# An antibody Fv against a charged patch of glyceraldehyde-3-phosphate dehydrogenase

Charged and polar groups are comfortable in water, so a binder that buries them must supply replacement partners. This site on bacterial glyceraldehyde-3-phosphate dehydrogenase posed that problem: an arginine, a glutamine and two acids lay beside hydrophobic side chains and exposed backbone.

Target sequence: MVKVGINGFGRIGRNVLRAALGNQDIQIVAINDLTDSKTLAHLLKYDSLLGKLDADVTAGEGQLVVDGKPITVFSERDPANIPWRQSEVDIVIEATGFFTDRDKSGSTHP

Starting design: VH: EVKLEESGGGLVQPGGSMKLSCVASGFTLSTAFMNWVRQSPEKGLDWVAEIAKETIGGVTHYAESVKGRFTISRDDSKNSVYLQMNNLRPEDTGIYYCTPYISGIIYWGQGTLVTVSA VL: DVVMTQTPLSLPVSLGDQASISCRSSQSLLNPSGKNYLHWFLQKPGQSPKLLIYKASNRASGVPERFSGSGSGTDFTLKISRVEAEDLGVYFCSQYFKYPLTFGGGTKLEIK

The two are predicted to dock like this:
Amino acid sequence: MVKVGINGFGRIGRNVLRAALGNQDIQIVAINDLTDSKTLAHLLKYDSLLGKLDADVTAGEGQLVVDGKPITVFSERDPANIPWRQSEVDIVIEATGFFTDRDKSGSTHP
Amino acid sequence: EVKLEESGGGLVQPGGSMKLSCVASGFTLSTAFMNWVRQSPEKGLDWVAEIAKETIGGVTHYAESVKGRFTISRDDSKNSVYLQMNNLRPEDTGIYYCTPYISGIIYWGQGTLVTVSA
Amino acid sequence: DVVMTQTPLSLPVSLGDQASISCRSSQSLLNPSGKNYLHWFLQKPGQSPKLLIYKASNRASGVPERFSGSGSGTDFTLKISRVEAEDLGVYFCSQYFKYPLTFGGGTKLEIK
Repeated sequence: MVKVGINGFGRIGRNVLRAALGNQDIQIVAINDLTDSKTLAHLLKYDSLLGKLDADVTAGEGQLVVDGKPITVFSERDPANIPWRQSEVDIVIEATGFFTDRDKSGSTHP
Repeated sequence: EVKLEESGGGLVQPGGSMKLSCVASGFTLSTAFMNWVRQSPEKGLDWVAEIAKETIGGVTHYAESVKGRFTISRDDSKNSVYLQMNNLRPEDTGIYYCTPYISGIIYWGQGTLVTVSA
Repeated sequence: DVVMTQTPLSLPVSLGDQASISCRSSQSLLNPSGKNYLHWFLQKPGQSPKLLIYKASNRASGVPERFSGSGSGTDFTLKISRVEAEDLGVYFCSQYFKYPLTFGGGTKLEIK
């Protein structure tokens, strides 16, 4: 079981979590986003392109609970301050790379 | 099974520099958060620095007392972690341990002595 | 910073006695999934520290069952049900939850 953290819980980050729910070798254990947990739970449950998620999703203090499994929610602006060790994360998926400071015209890249 | 071999300690004058090394075997270093912890009679156990796994960005953290003077680094291909210590002070004196963190398990090396004295 | 306070500082015992060591943190060490990031180590004379208990209550490999850890949040206890000569040394608690990582001041277990 590979424990995964997601930095950035926008549409890309939410799609990563949705895809991981069907994979028994991967568990999303933590996410980092500046948005509050209640809003993140709603956005995860209801996606305008992918529709309603077929899973139980609730919000708690500093976490989401998806099908009874907790996912820690961090809210760090600086990626270096994200305390991934607290959730025993094995690998981080960077889902915020589309908004770099160097792309002043609004371009994105990885 | 797990072995940790710290080296590079010794006697150094205040303001001097020293580089510590830790060579690990019996596990894959890339799966570990790597820490340095020091021990002295005056301060007990005193955390110095951590470097995260490369798969989560290799982020470093430092104790406030060493920020700007010490640099932790890792070379996973050599199963090694390093601590570059600059502008050493007498209060940096102690035994320095390499302490991997792997899924809740914390290992301790034998330690290497650093003495900072005029 | 999370301050770790151990009591007692010194614990004299007779062999076969029960021993109990307290560790208190200034902040909760409990994560949302119910795990406490509190660890116990033993440093025997002339040796480096060795892990005894991780995440408050889990014995490390090879640690005798007479050692047990308990507690949650801010209050933690290490118990030794029947002290043996090989148990003598200094016991430390530590939190690996928030930076900076911090250690208790130690409890010396010694024979009366």

All structures and rankings here were computed, with no affinity measurements behind them. Numbering runs sequentially along each chain. Antibody residues are labelled heavy or light, and the rest belong to the target. Each step was compared with the current lead, initially the starting design, and its mutations were kept only if it ranked higher.

## The residues around R85 and Q86

Step 1 combined heavy Y101F and light Y37L. Heavy Y101 had rested against R85, while light Y37 lay against Q86 and hydrogen-bonded to its backbone. The variant ranked lower and had no reliable pose. Both mutations removed a hydroxyl, but their effects could not be separated.

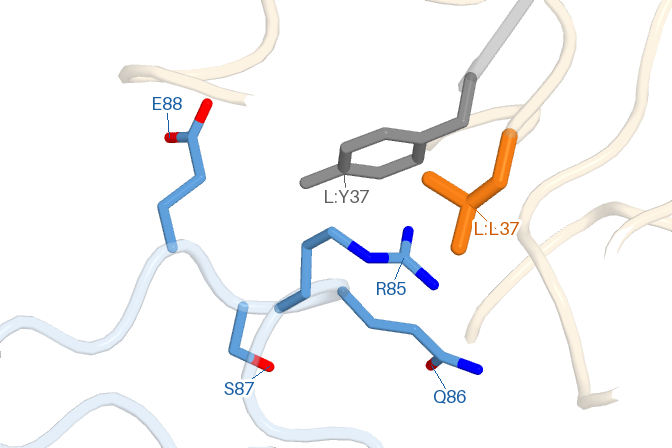
Light Y37L near R85, Q86, S87 and E88, with the old side chain gray, the new one orange and target residues blue. The close-ups each come from a single predicted structure, whose polar contacts are dashed; the description keeps to bonds found in a majority of the models.

Step 2 tried heavy T55R, heavy Y101N and light K55E. Heavy T55 had touched I91 and hydrogen-bonded to the backbone of D90 and V92. Heavy Y101 contacted R85, and light K55 formed a salt bridge with E88. This ranked far lower, with no trustworthy pose. Arginine may have crowded the backbone pairing, and glutamate may have repelled E88.

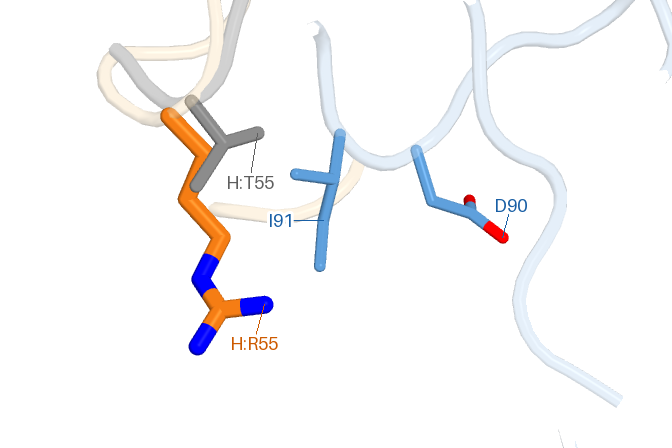
Heavy T55R beside D90 and I91.

Step 3 paired heavy Y101Q with light F97T, replacing the rings against R85 and Q86, respectively. Light F97 had also bonded to Q86 through its backbone. The design ranked lower and its placement was uncertain. Lost aromatic packing was a plausible cause.

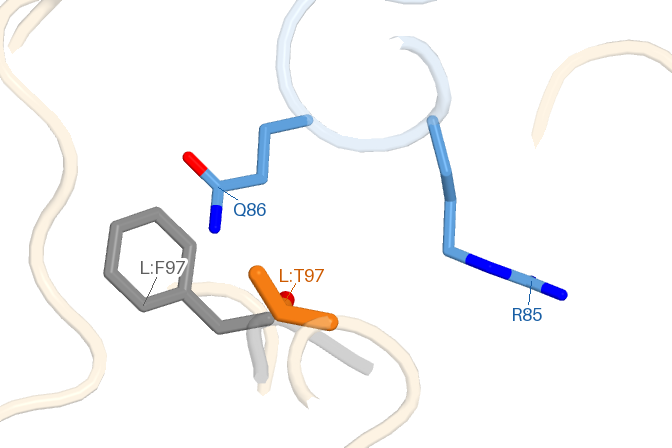
Light F97T beside R85 and Q86.

Step 4 introduced heavy F33N, light Y37A and light L101P. Heavy F33 had leaned on R85, light Y37 held Q86, and light L101 grazed R85. The ranking stayed about level. Heavy N33 and light P101 only brushed R85, light A37 made no lasting contact, and light N31 lost its bond to Q86. New packing of heavy K53 and I56 against D90 may have compensated. Neither ring seemed indispensable.

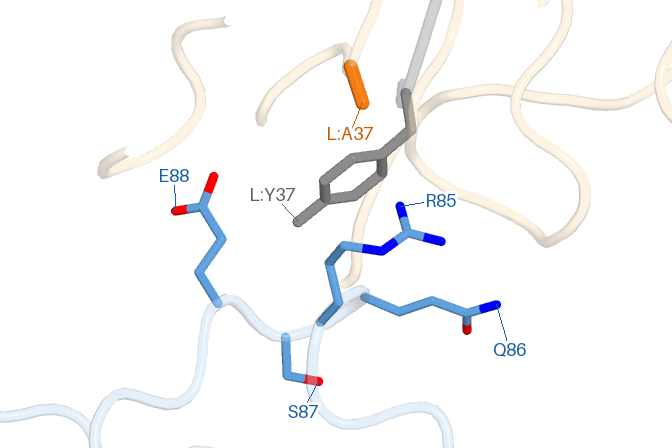
Light Y37A near R85, Q86, S87 and E88.

Step 5 combined heavy T55R and I56M with light Y37T and Y99N. Heavy T55 had gripped the D90–V92 stretch, and heavy I56 nestled among W84, V89, I91 and V92. The light tyrosines contacted Q86 and R85, respectively. It ranked far lower, without a dependable pose. Longer side chains may have fitted poorly at the heavy positions.

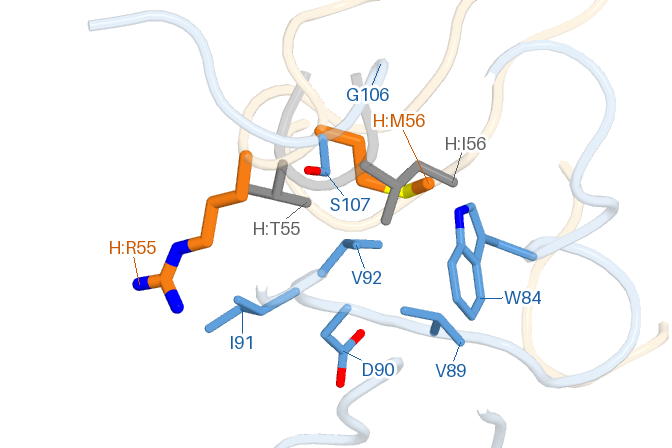
Heavy I56M and T55R near W84, V89, D90, I91 and V92.

Step 6 exchanged aromatics: heavy F33Y and Y101F, both against R85, and light F97Y, against Q86. The ranking hardly moved. All three kept their contacts, and heavy Y33 added a hydrogen bond to the R85 backbone, perhaps offset by light Y96 losing its backbone bond to R85. Heavy Y101F was tolerated here, which hinted that light Y37L had been the liability in step 1.

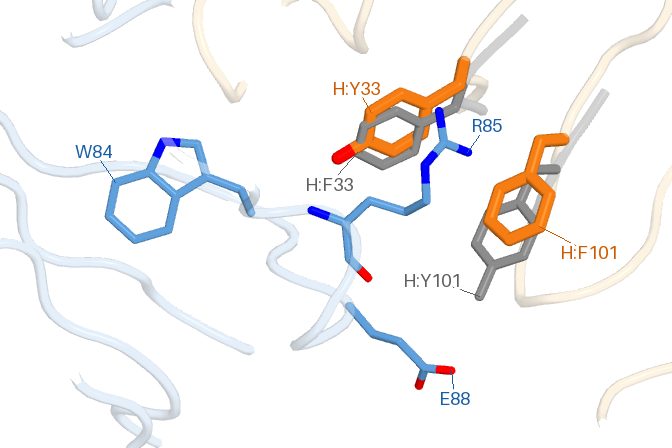
Heavy F33Y and Y101F near W84, R85 and E88.

## CDR-H2 and the surrounding loops

Step 7 made heavy E50Y and G104D. Heavy E50 had formed a salt bridge with R85, and heavy G104 skimmed E88. The pair ranked far lower, leaving the binding mode unresolved. Depriving R85 of its counter-charge and placing an acid near E88 could each have hurt.

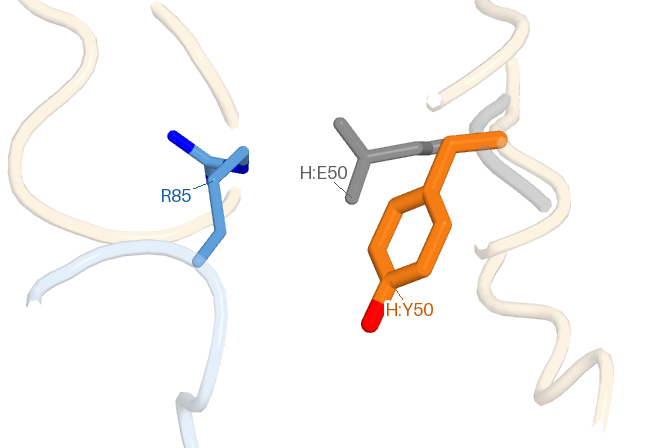
Heavy E50Y beside R85, with the variant laid onto the earlier design's pose.

Step 8 joined heavy T55R to light S33I, Y37L and F97T. Heavy T55 had bonded to D90 and V92, light S33 grazed P70, and both rings lay against Q86. The result ranked far lower and could not be placed reliably. Heavy T55R, shared with steps 2 and 5, was a suspect, though it was never tested alone.

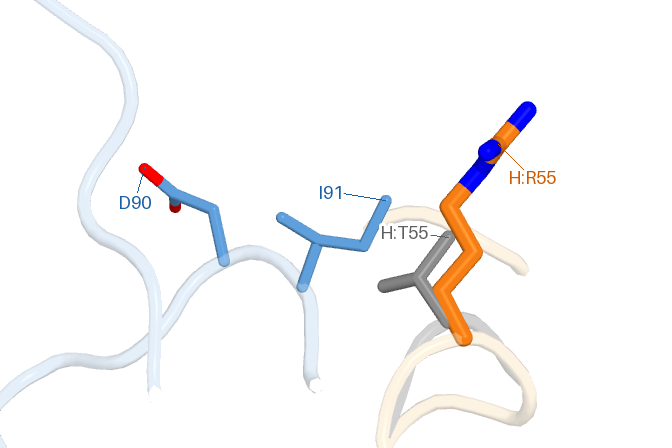
Heavy T55R next to D90 and I91.

Step 9 tried heavy F33L and I56L with light L30V and S33G. Heavy F33 had contacted R85, and heavy I56 the hydrophobic patch around V89. Light L30 had no persistent contact, and light S33 brushed P70. This set ranked far lower, with no convincing pose. Leucine, like methionine, lacks isoleucine's β-branch and may have suited that patch poorly.

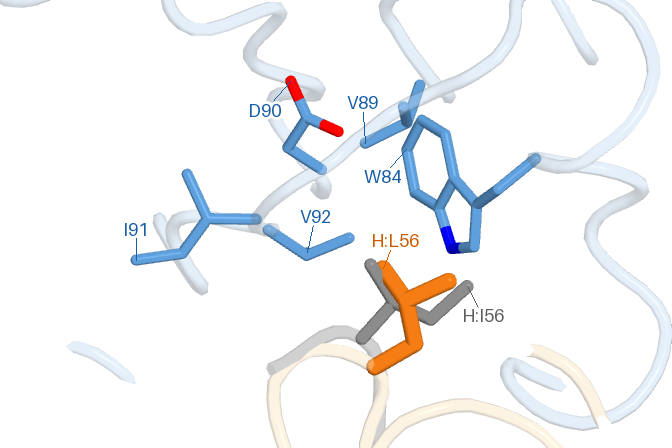
Heavy I56L among W84, V89, D90, I91 and V92.

Step 10 paired heavy F33Y, at the ring against R85, with heavy I56V, at the residue touching W84, V89, I91 and V92. It ranked higher and became the current lead. Heavy Y33 kept its packing and hydrogen-bonded to the R85 backbone, while heavy V56 retained all but I91. The added bond and a compact β-branched side chain may both have helped, although heavy F33Y had brought no net gain in step 6.

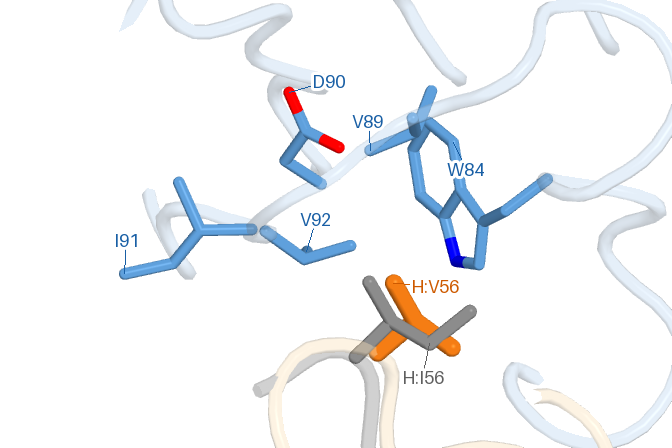
Heavy I56V among W84, V89, D90, I91 and V92.

## The charged rim and the light-chain loops

Step 11 introduced heavy Y33D, E54K and S103D. Heavy Y33 had held R85, heavy E54 had no stable contact, and heavy S103 grazed E88. The variant ranked higher and took over as the current lead. Heavy D33 formed a salt bridge with R85, a likely source of the gain, and light Y37 now packed against R85 and bonded to its backbone. Heavy K54 made no steady contact.

There were apparent costs too. Heavy D103 sat near the like-charged D90, heavy V56 lost W84, and light Y96 and Y99 lost hydrogen bonds to R85.

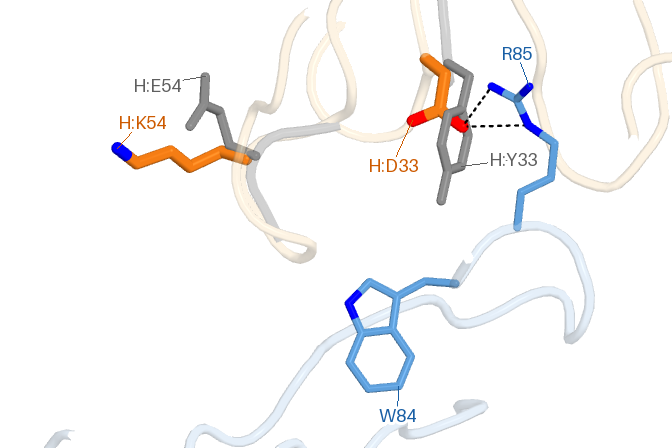
Heavy Y33D and E54K, shown with W84 and R85.

Step 12 combined heavy N35E and K53S with light P32G and Y37N. Heavy N35 had no lasting contact, heavy K53 rested on D90, and light P32 brushed Q63 and T72. Light Y37 packed against and bonded to both R85 and Q86. The design ranked far lower, and no credible pose emerged. Light Y37 may have mattered more since step 11, but losing the lysine beside D90 was another possible cause.

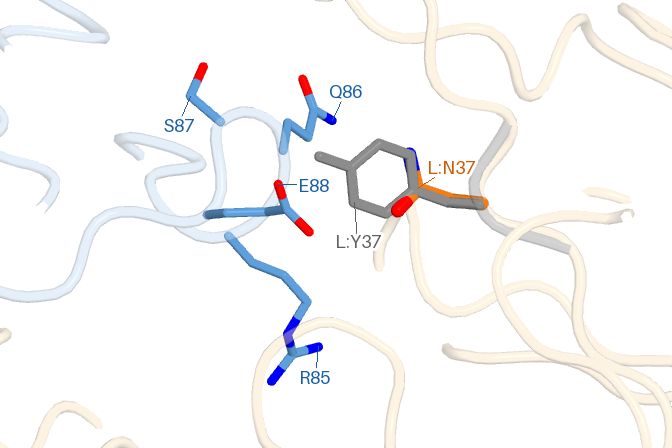
Light Y37N near R85, Q86, S87 and E88, with the variant laid onto the earlier design's pose.

Step 13 made light N31T, F97L and L101K. Light N31 had bonded to the Q86 backbone, light F97 packed against and bonded to Q86, and light L101 skimmed R85. These ranked far lower, with the pose in doubt. The mutations may have loosened the hold on Q86 while bringing positive charge near R85.

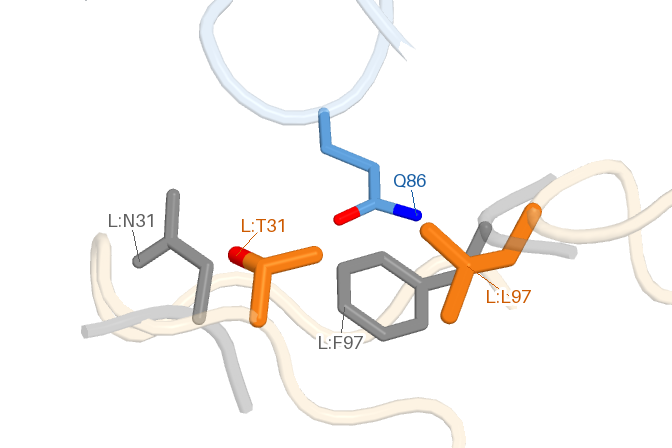
Light F97L and N31T beside Q86.

Step 14 tried heavy L29I with light P32S and F97Y. Heavy L29 had no persistent contact, light P32 grazed Q63 and T72, and light F97 held Q86. Ranking higher, this became the current lead. Heavy I29 still made no steady contact, light S32 brushed only T72, and light Y97 preserved the Q86 interactions. The contacts did not explain the gain.

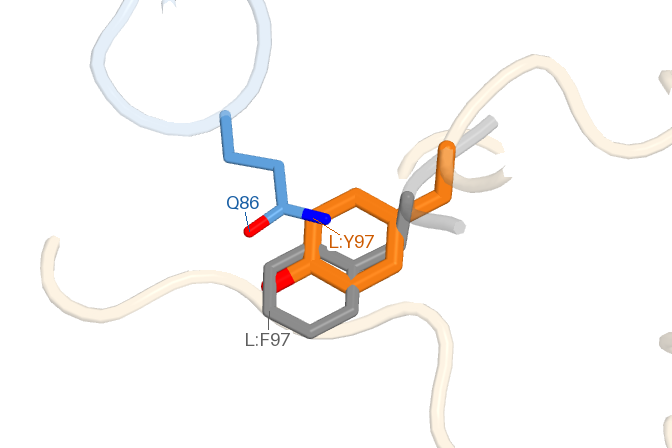
Light F97Y beside Q86.

Step 15 combined heavy D103G with light S32P, K35E and Y99L. Heavy D103 had by now been sitting near the like-charged E88. Light K35 formed a salt bridge with E88 but lay close to the target's K3. Light S32 grazed T72, and light Y99 grazed R85. The variant ranked higher and replaced the current lead.

Heavy G103 and light E35 only skimmed E88, light P32 brushed Q63 and T72, and light L99 brushed R85. Heavy Y101 gained packing and a hydrogen bond with E88, and heavy V56 regained W84. Relief of like-charge pairings may have outweighed the lost salt bridge.

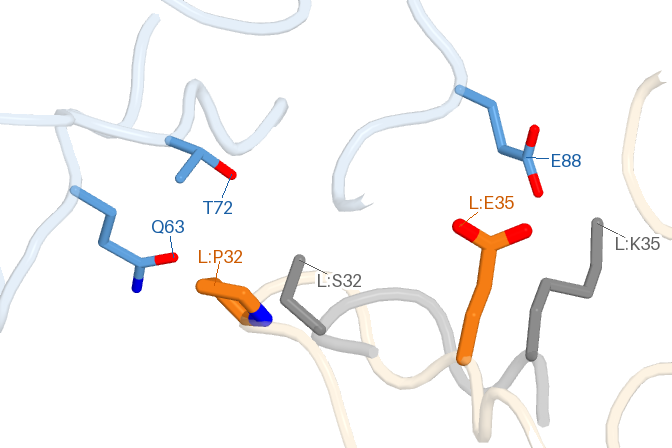
Light K35E and S32P, shown with Q63, T72 and E88.

## The interface as a whole

The step 15 design was the best overall, ranking far higher than the start, with a confidently predicted interface. It carried heavy L29I, F33D, E54K, I56V and S103G, plus light K35E, F97Y and Y99L.

Final design: VH: EVKLEESGGGLVQPGGSMKLSCVASGFTISTADMNWVRQSPEKGLDWVAEIAKKTVGGVTHYAESVKGRFTISRDDSKNSVYLQMNNLRPEDTGIYYCTPYIGGIIYWGQGTLVTVSA VL: DVVMTQTPLSLPVSLGDQASISCRSSQSLLNPSGENYLHWFLQKPGQSPKLLIYKASNRASGVPERFSGSGSGTDFTLKISRVEAEDLGVYFCSQYYKLPLTFGGGTKLEIK

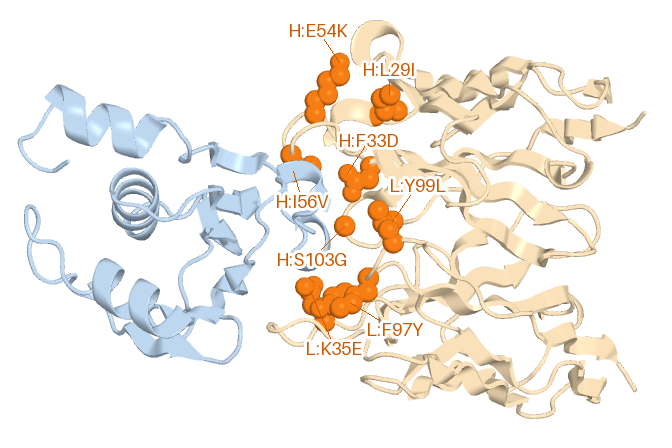
The final complex, with the target pale blue, the binder pale orange and side chains that differ from the start as orange spheres.

Because mutations always came in groups, preferences at single positions remained inferences. The predictions favored acids at heavy 33 and 50 to meet R85, with an aromatic at heavy 101 alongside. Around Q86, they favored light N31, light Y37 and an aromatic at light 97. E88 was partnered by light K55 and heavy Y101. From V89 to V92, the preferred arrangement was heavy K53 beside D90, heavy T55 bonding to the backbone, and a β-branched hydrophobe at heavy 56. Heavy V59 and H61 held A80.

The predictions argued against arginine at heavy 55, leucine or methionine at heavy 56, and non-aromatic residues at light 97. They also discouraged removing the acid at heavy 50 or crowding E88 and D90 with acids from CDR-H3.